# Mutating a minibinder against a GGDEF domain-containing protein

Our target was a GGDEF domain-containing protein from Campylobacterota.

Target sequence: MAREGLHFNEKQIKIASKMIDKLETTLDILYYFLEHKKDQTFVIVLISAKDIDLCDLLKKEKRDTDMLFKINKEDDLYAVICQKTKVEGGYRFAERLLRKILLSNGHSVYSVALEIRTTKYSIKEAVLRLIDTYFQAKSENKEGEIVFRSLY

Starting minibinder: SFFFLLSMSVEELEELLEILEEILEILLKIRMKIYDYYLTNGDEDDPEFKRKIRKVKKAVKKVLKIYDEVYEVKKEKEKQ

Predicted starting complex, target first:
């Protein structure tokens, strides 16, 4: 279902590979928790912005339980995994990030978030869906919008 | 070690699974601290960073393998 109509160019494939490599170990654990424990829904936020030290801002704004990953230098692209977080909490976090980026004179902000409630989709499928959503948002010029999806 | 698990009760196996879950939580915290340190003070291309992340990855794989073994023994005993 989710893989139908997905078309990735060479750059997007390289970003997906890097993201899988960096996130896989953490996601293996979180998927296991999701399968075996209650209330383990989590969110992955993928975000980029220009003219701001985005890494520094993300370090300051994330919770101690959130995990920050630098995905790609060229696009200044970061991923934040928000443990035990549902759609409402994930949206509030992304909204706070957007406000702080704009207050710091950042621009060209693209943020997408994926809520993962199930292990029905593989880690690879989840990452590919997140990346597809991010690049689709960029192609549609959804600057300053939070694009939120859920896998259930 | 597999044969050792066969001698354990379902309740003992559940306690072991809880301990393994706690170990996985600790490994996640260690991984987060390593990433936070190198994002603040270093470079993700640093060989020391890569070495530390590989060690955590290996530890996670070992713990998940043990967890799967314990879980499968527990499920088999529950069928009896």
């Amino acid at each position: 279902m989710a893989r139908e109509g997905l078309h990735f160019n060479e750059k997007q494939i390289k970003i997906a590979s890097k993201m899988i490599d960096k996130l896989e170990t953490t996601l293996d654990i979180l998927y296991y928790f999701l399968e075996h424990k209650k209330d383990q829904t989590f969110v992955i936020v993928l975000i980029s912005a220009k003219d701001i030290d985005l890494c520094d801002l993300l370090k300051k704004e994330k919770r101690d339980t959130d995990m920050l990953f630098k995905i790609n230098k060229e696009d200044d692209l970061y991923a934040v995994i928000c443990q035990k977080t549902k759609v409402e909490g994930g949206y509030r976090f992304a909204e706070r990030l957007l406000r702080k980026i704009l207050l710091s004179n950042g621009h060209s902000v693209y943020s997408v978030a994926l809520e993962i409630r199930t292990t029905k989709y593989s880690i690879k499928e989840a990452v590919l869906r997140l990346i597809d959503t991010y690049f689709q948002a960029k192609s549609e010029n959804k600057e300053g919008e939070i694009v939120f999806r859920s896998l259930y | 070690s597999f044969f050792f698990l066969l001698s354990m009760s379902v309740e003992e196996l559940e306690e072991l699974l809880e301990i393994l879950e706690e170990i996985l939580e600790i490994l996640l915290k260690i991984r987060m601290k390593i990433y936070d340190y190198y994002l603040t003070n270093g470079d993700e291309d640093d060989p020391e960073f890569k070495r530390k992340i590989r060690k955590v990855k290996k530890a996670v794989k070992k713990v998940l393998k043990i967890y799967d073994e314990v879980y499968e023994v527990k499920k088999e005993k529950e069928k009896q």

All structures and binding effects here were predicted, and none were measured.

## 1. Positions 28, 35 and 44

We began with binder leucine 28 to histidine, tyrosine 35 to valine and glutamate 44 to aspartate. Per the model, these probably lowered affinity sharply. The original residues had met target Thr26 and Ile29, Phe69, and Lys22, respectively. The variant had no reliable placement, so we could not single out a cause.

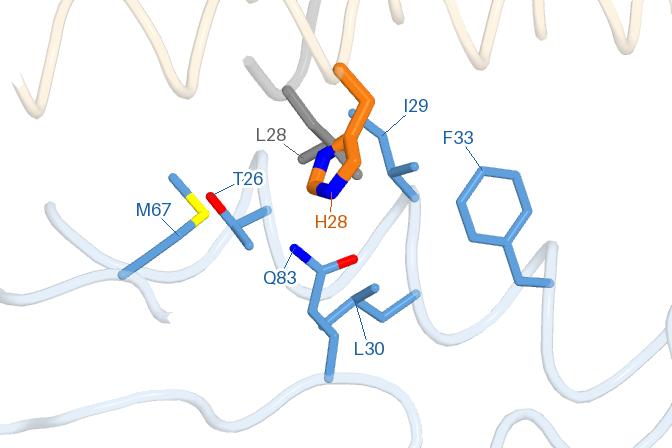
Binder leucine 28 to histidine near target Thr26 and Ile29, with the old side chain gray, the new one orange and the target blue. Only one of the repeated predictions is pictured each time, with dashes for its possible hydrogen bonds; the text counts only contacts that most of the models share.

## 2. Position 31

Changing arginine 31 to asparagine, in the binder's second helix, helped predicted binding greatly. Asparagine kept the hydrogen bond to target Thr26 but let go of Lys22 and Thr25. Binder Tyr35 now engaged target Lys22, and binder Lys57 paired with target Glu24. Perhaps the shorter side chain let the helices settle better. This became the parent sequence.

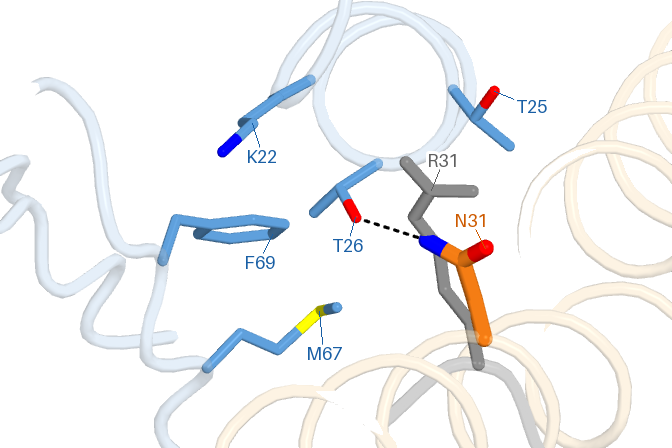
Arginine 31 to asparagine, beside target Lys22, Thr25 and Thr26.

## 3. Position 50

Lysine 50 to glutamine, in the binder's third helix, left predicted affinity about as it was. Neither residue touched the target consistently, and we kept the parent sequence.

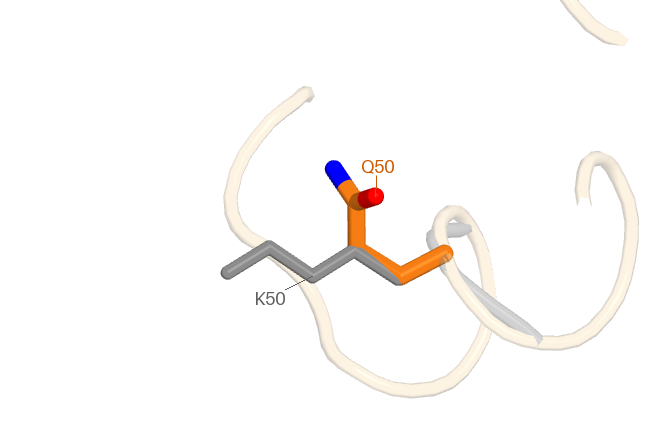
Lysine 50 to glutamine, with no target residue close enough to draw.

## 4. Positions 28, 32 and 39

Next came leucine 28 to histidine, methionine 32 to isoleucine and leucine 39 to alanine. Per the model, they probably lowered affinity. Histidine traded target Thr26 for a hydrogen bond to Gln83, isoleucine still met Met67, and alanine lost Lys70 and only grazed Cys55 and Leu68. Their effects were inseparable, and none was kept.

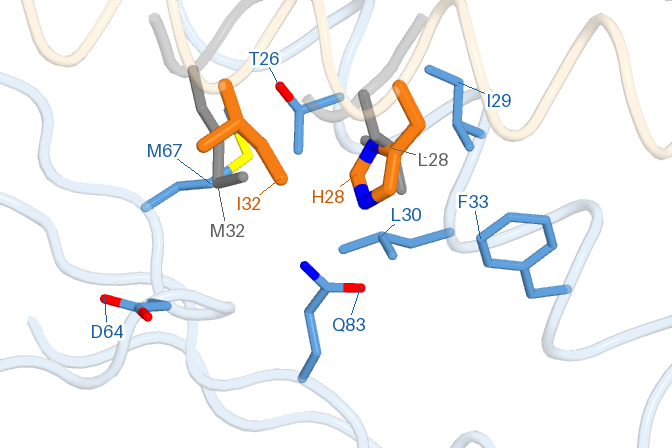
Leucine 28 to histidine and methionine 32 to isoleucine, near target Ile29, Met67 and Gln83.

## 5. Positions 24 and 57

Changing leucine 24 to phenylalanine and lysine 57 to arginine hurt predicted binding. Phenylalanine covered target Ile29 and Phe33 as leucine had. Arginine, though still positive, exchanged the salt bridge to target Glu24 for a hydrogen bond to Thr25, possibly a poor trade. We dropped both.

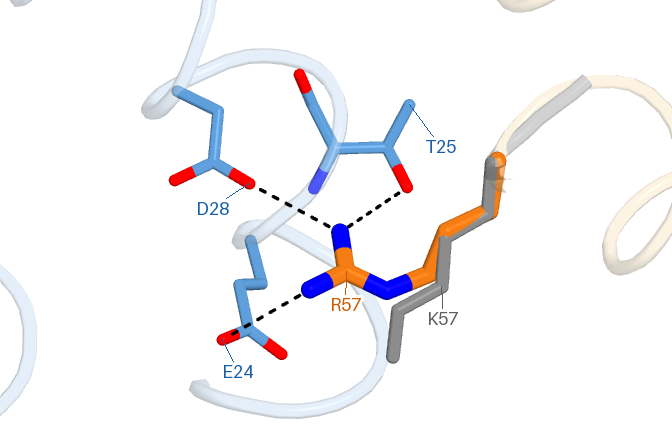
Lysine 57 to arginine, near target Glu24, Thr25 and Asp28.

## 6. Positions 24 and 35

Leucine 24 to arginine with tyrosine 35 to tryptophan weakened predicted affinity severely. Arginine left the hydrophobic target pair Ile29 and Phe33 for Tyr32. Tryptophan still lay against target Lys22 and Phe69 but lost the backbone hydrogen bond. Other contacts vanished too, suggesting a disturbed fit, and neither mutation stayed.

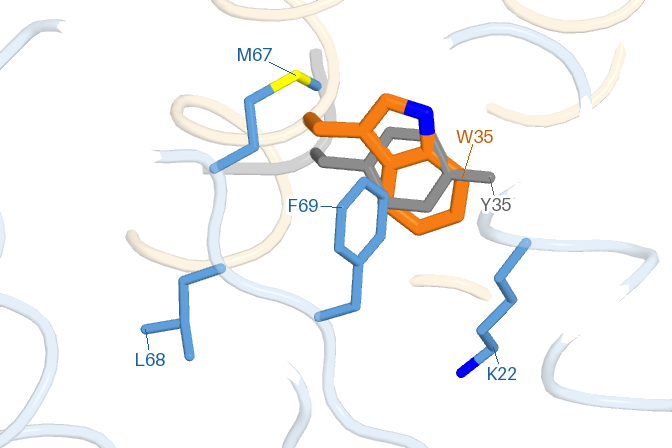
Tyrosine 35 to tryptophan, beside target Lys22 and Phe69.

## 7. Positions 40 and 60

We then tried threonine 40 to tryptophan and valine 60 to glutamine. Per the model, affinity probably fell steeply. Tryptophan replaced a hydrogen bond to target Lys59 with packing. Glutamine hydrogen-bonded to the target's Thr25 backbone but put a polar group against Ile29, where valine had been. Either could have been costly, and both were discarded.

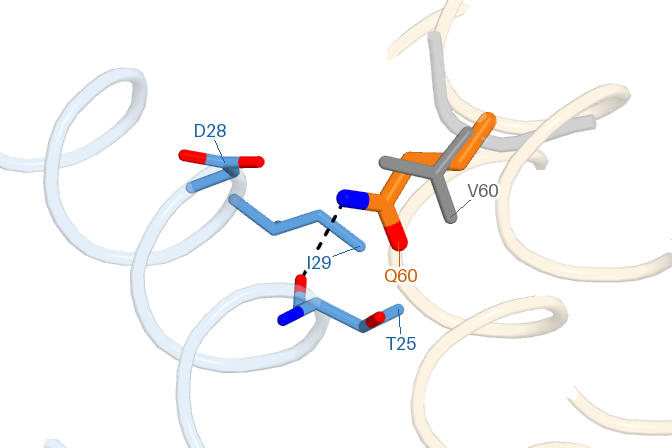
Valine 60 to glutamine, against target Thr25 and Ile29.

## 8. Position 43

Changing aspartate 43 to glutamate was essentially neutral for predicted binding. This binder loop position had no lasting target contact at either length, and the parent sequence stood.

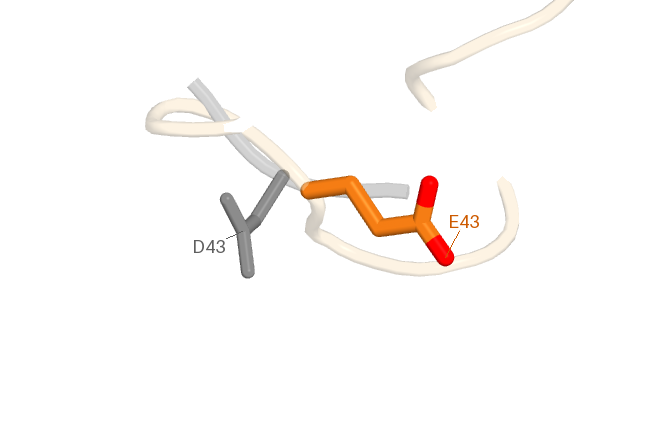
Aspartate 43 to glutamate, with no target residue within drawing range.

## 9. Position 68

Aspartate 68 to asparagine left predicted affinity roughly unchanged. A glancing contact from the binder's third helix to target Tyr32 became a hydrogen bond, perhaps merely replacing one to water. We did not keep it.

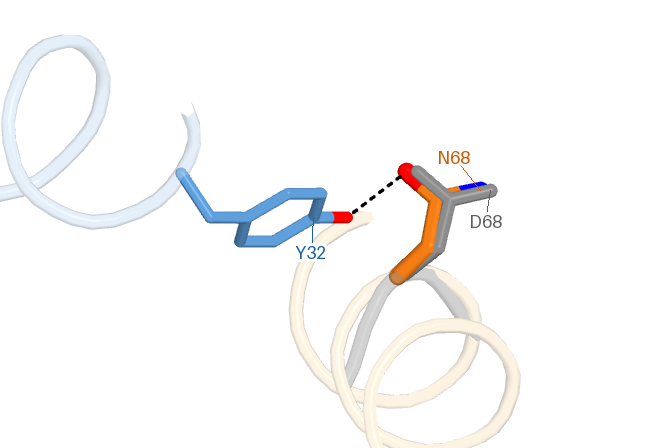
Aspartate 68 to asparagine, beside target Tyr32.

## 10. Positions 44 and 71

Per the model, glutamate 44 to arginine with tyrosine 71 to aspartate probably lowered affinity. Glutamate had formed salt bridges with target Lys18 and Lys22, whereas arginine brought positive charge near Lys22. Aspartate lost the ring's packing against target His36. Both plausibly contributed, and neither was retained.

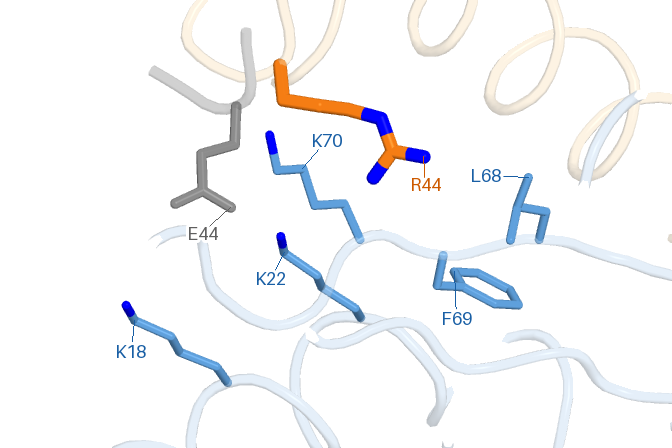
Glutamate 44 to arginine, near target Lys18 and Lys22.

## 11. Position 44

Changing glutamate 44 to glutamine alone hurt predicted binding. Hydrogen bonds to target Lys22 and the Lys70 backbone replaced the salt bridges, while binder Asp45 picked up target Lys18. Since the two side chains were similar in size, the charge appeared to matter. Glutamate stayed.

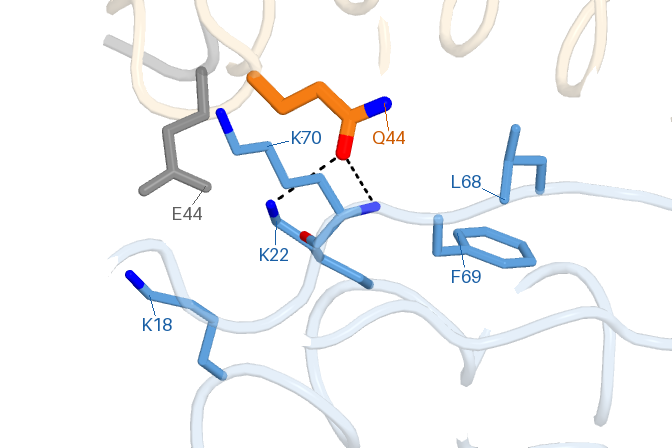
Glutamate 44 to glutamine, near target Lys18, Lys22 and Lys70.

## 12. Positions 24, 25 and 28

Together, leucine 24 to isoleucine, glutamate 25 to glutamine and leucine 28 to histidine improved predicted affinity. Isoleucine moved from target Ile29 and Phe33 to Tyr32, and glutamine stayed against Phe33. Histidine left Thr26, lay across Ile29 and Phe33, and hydrogen-bonded to Gln83. Binder Glu21 also gained target Tyr32.

Notice that histidine had appeared in losing combinations, so its value may have depended on its neighbors. All three mutations entered the parent sequence.

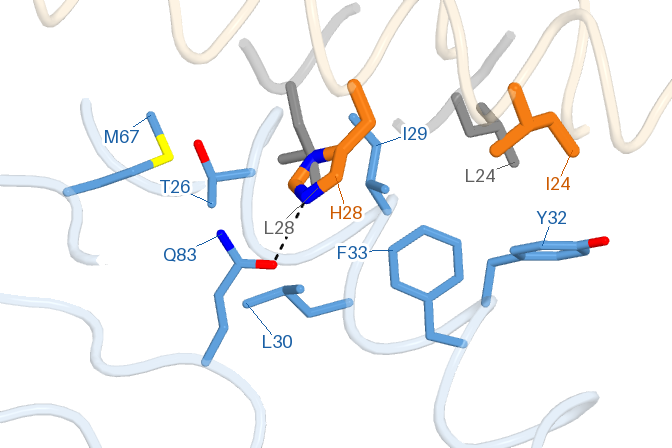
Leucine 28 to histidine and leucine 24 to isoleucine, near target Ile29, Tyr32, Phe33 and Gln83.

## 13. Positions 21, 35 and 61

Per the model, glutamate 21 to asparagine, tyrosine 35 to histidine and lysine 61 to glutamine probably did little to affinity. Asparagine hydrogen-bonded to target Tyr32 and Lys37, losing the salt bridge to the latter. Histidine kept target Met67 and Phe69 but not Lys22, and glutamine lost Glu24. The contacts did not explain this tolerance, and the parent sequence remained.

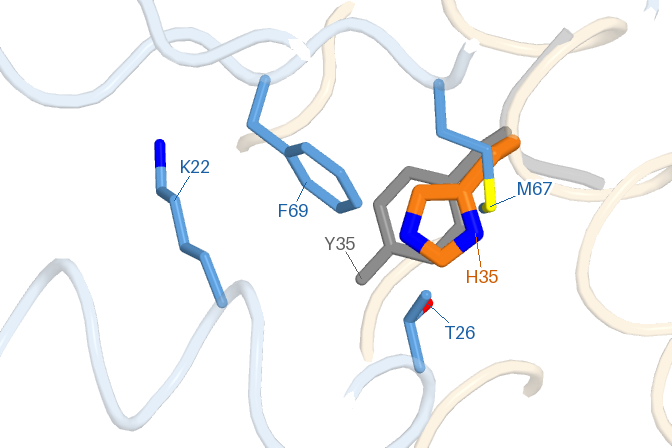
Tyrosine 35 to histidine, near target Lys22, Met67 and Phe69.

## 14. Positions 21 and 32

Changing glutamate 21 to valine and methionine 32 to valine hurt predicted binding badly. Binder Val21 lost target Tyr32 and Lys37, while Val32 still reached Met67. Lost polar contacts could explain this, as could valine's poor fit in helices. Both mutations were dropped.

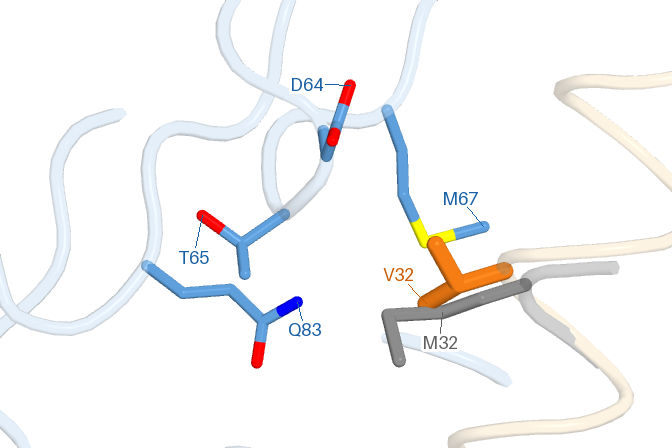
Methionine 32 to valine, beside target Thr65 and Met67.

## 15. Positions 9 and 67

Serine 9 to threonine with tyrosine 67 to phenylalanine improved predicted affinity. Binder position 9 stayed clear of the target, and either ring at 67 rested on target Tyr32 and His36. The unchanged contacts offered no explanation. Both mutations joined the parent sequence.

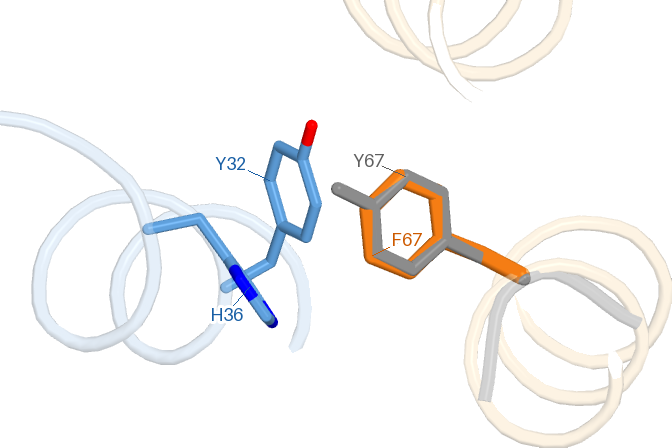
Tyrosine 67 to phenylalanine, against target Tyr32 and His36.

## 16. Positions 39 and 71

Per the model, leucine 39 to alanine with tyrosine 71 to phenylalanine probably did not alter affinity much. Alanine lost packing against target Lys59 and Leu68 but preserved the backbone hydrogen bond to Lys59. Phenylalanine still met target His36, suggesting the hydroxyl was dispensable. Neither was adopted.

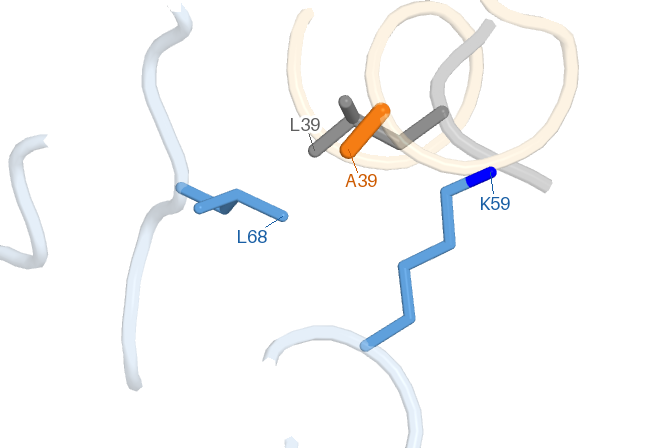
Leucine 39 to alanine, near target Lys59 and Leu68.

## 17. Positions 31 and 61

Changing asparagine 31 to glutamine and lysine 61 to isoleucine hurt predicted binding greatly. Glutamine kept the bond to target Thr26 and added Met67. Isoleucine lost the salt bridges to target Glu24 and Asp28, and binder Lys57 also left Glu24. Extra length at 31 or lost charge pairing may have been responsible, and we kept neither mutation.

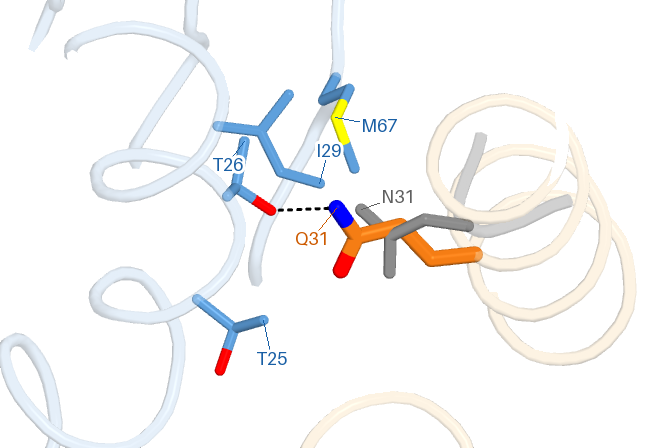
Asparagine 31 to glutamine, near target Thr26 and Met67.

## What the predictions favored

The best design came from variant 15. It carried Thr9, Ile24, Gln25, His28, Asn31 and Phe67, and its predicted binding far exceeded that of the start, with a confidently modelled interface.

Final sequence: SFFFLLSMTVEELEELLEILEEIIQILHKINMKIYDYYLTNGDEDDPEFKRKIRKVKKAVKKVLKIFDEVYEVKKEKEKQ

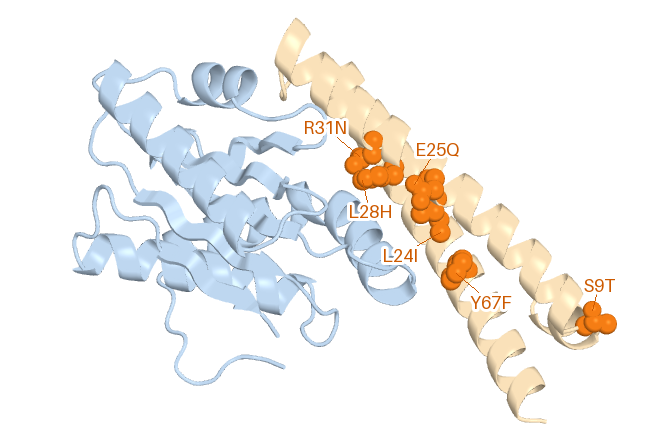
The final complex, with the target pale blue, the binder pale orange and side chains differing from the start as orange spheres.

The predictions favored covering the target's Ile29, Tyr32, Phe33 and His36 with binder Ile24, His28, Val60, Leu64 and aromatic rings at 67 and 71. Binder Met32 and a modest ring at 35 covered target Met67 and Phe69. The clearest single gain came from a short polar asparagine at binder position 31, facing target Thr26.

Around that core, the model favored complementary charges: binder Glu44 by target Lys22, and binder Lys57 and Lys61 by target Glu24 and Asp28. Binder position 21 seemed to need a polar side chain for target Tyr32 and Lys37.

The clearest things to avoid were arginine at binder position 31 and losing the charge at 44. Bulky residues at 24, 35 or 40, glutamine at 31 or 60, and valine at 21 or 32 also accompanied predicted losses, though only in combinations.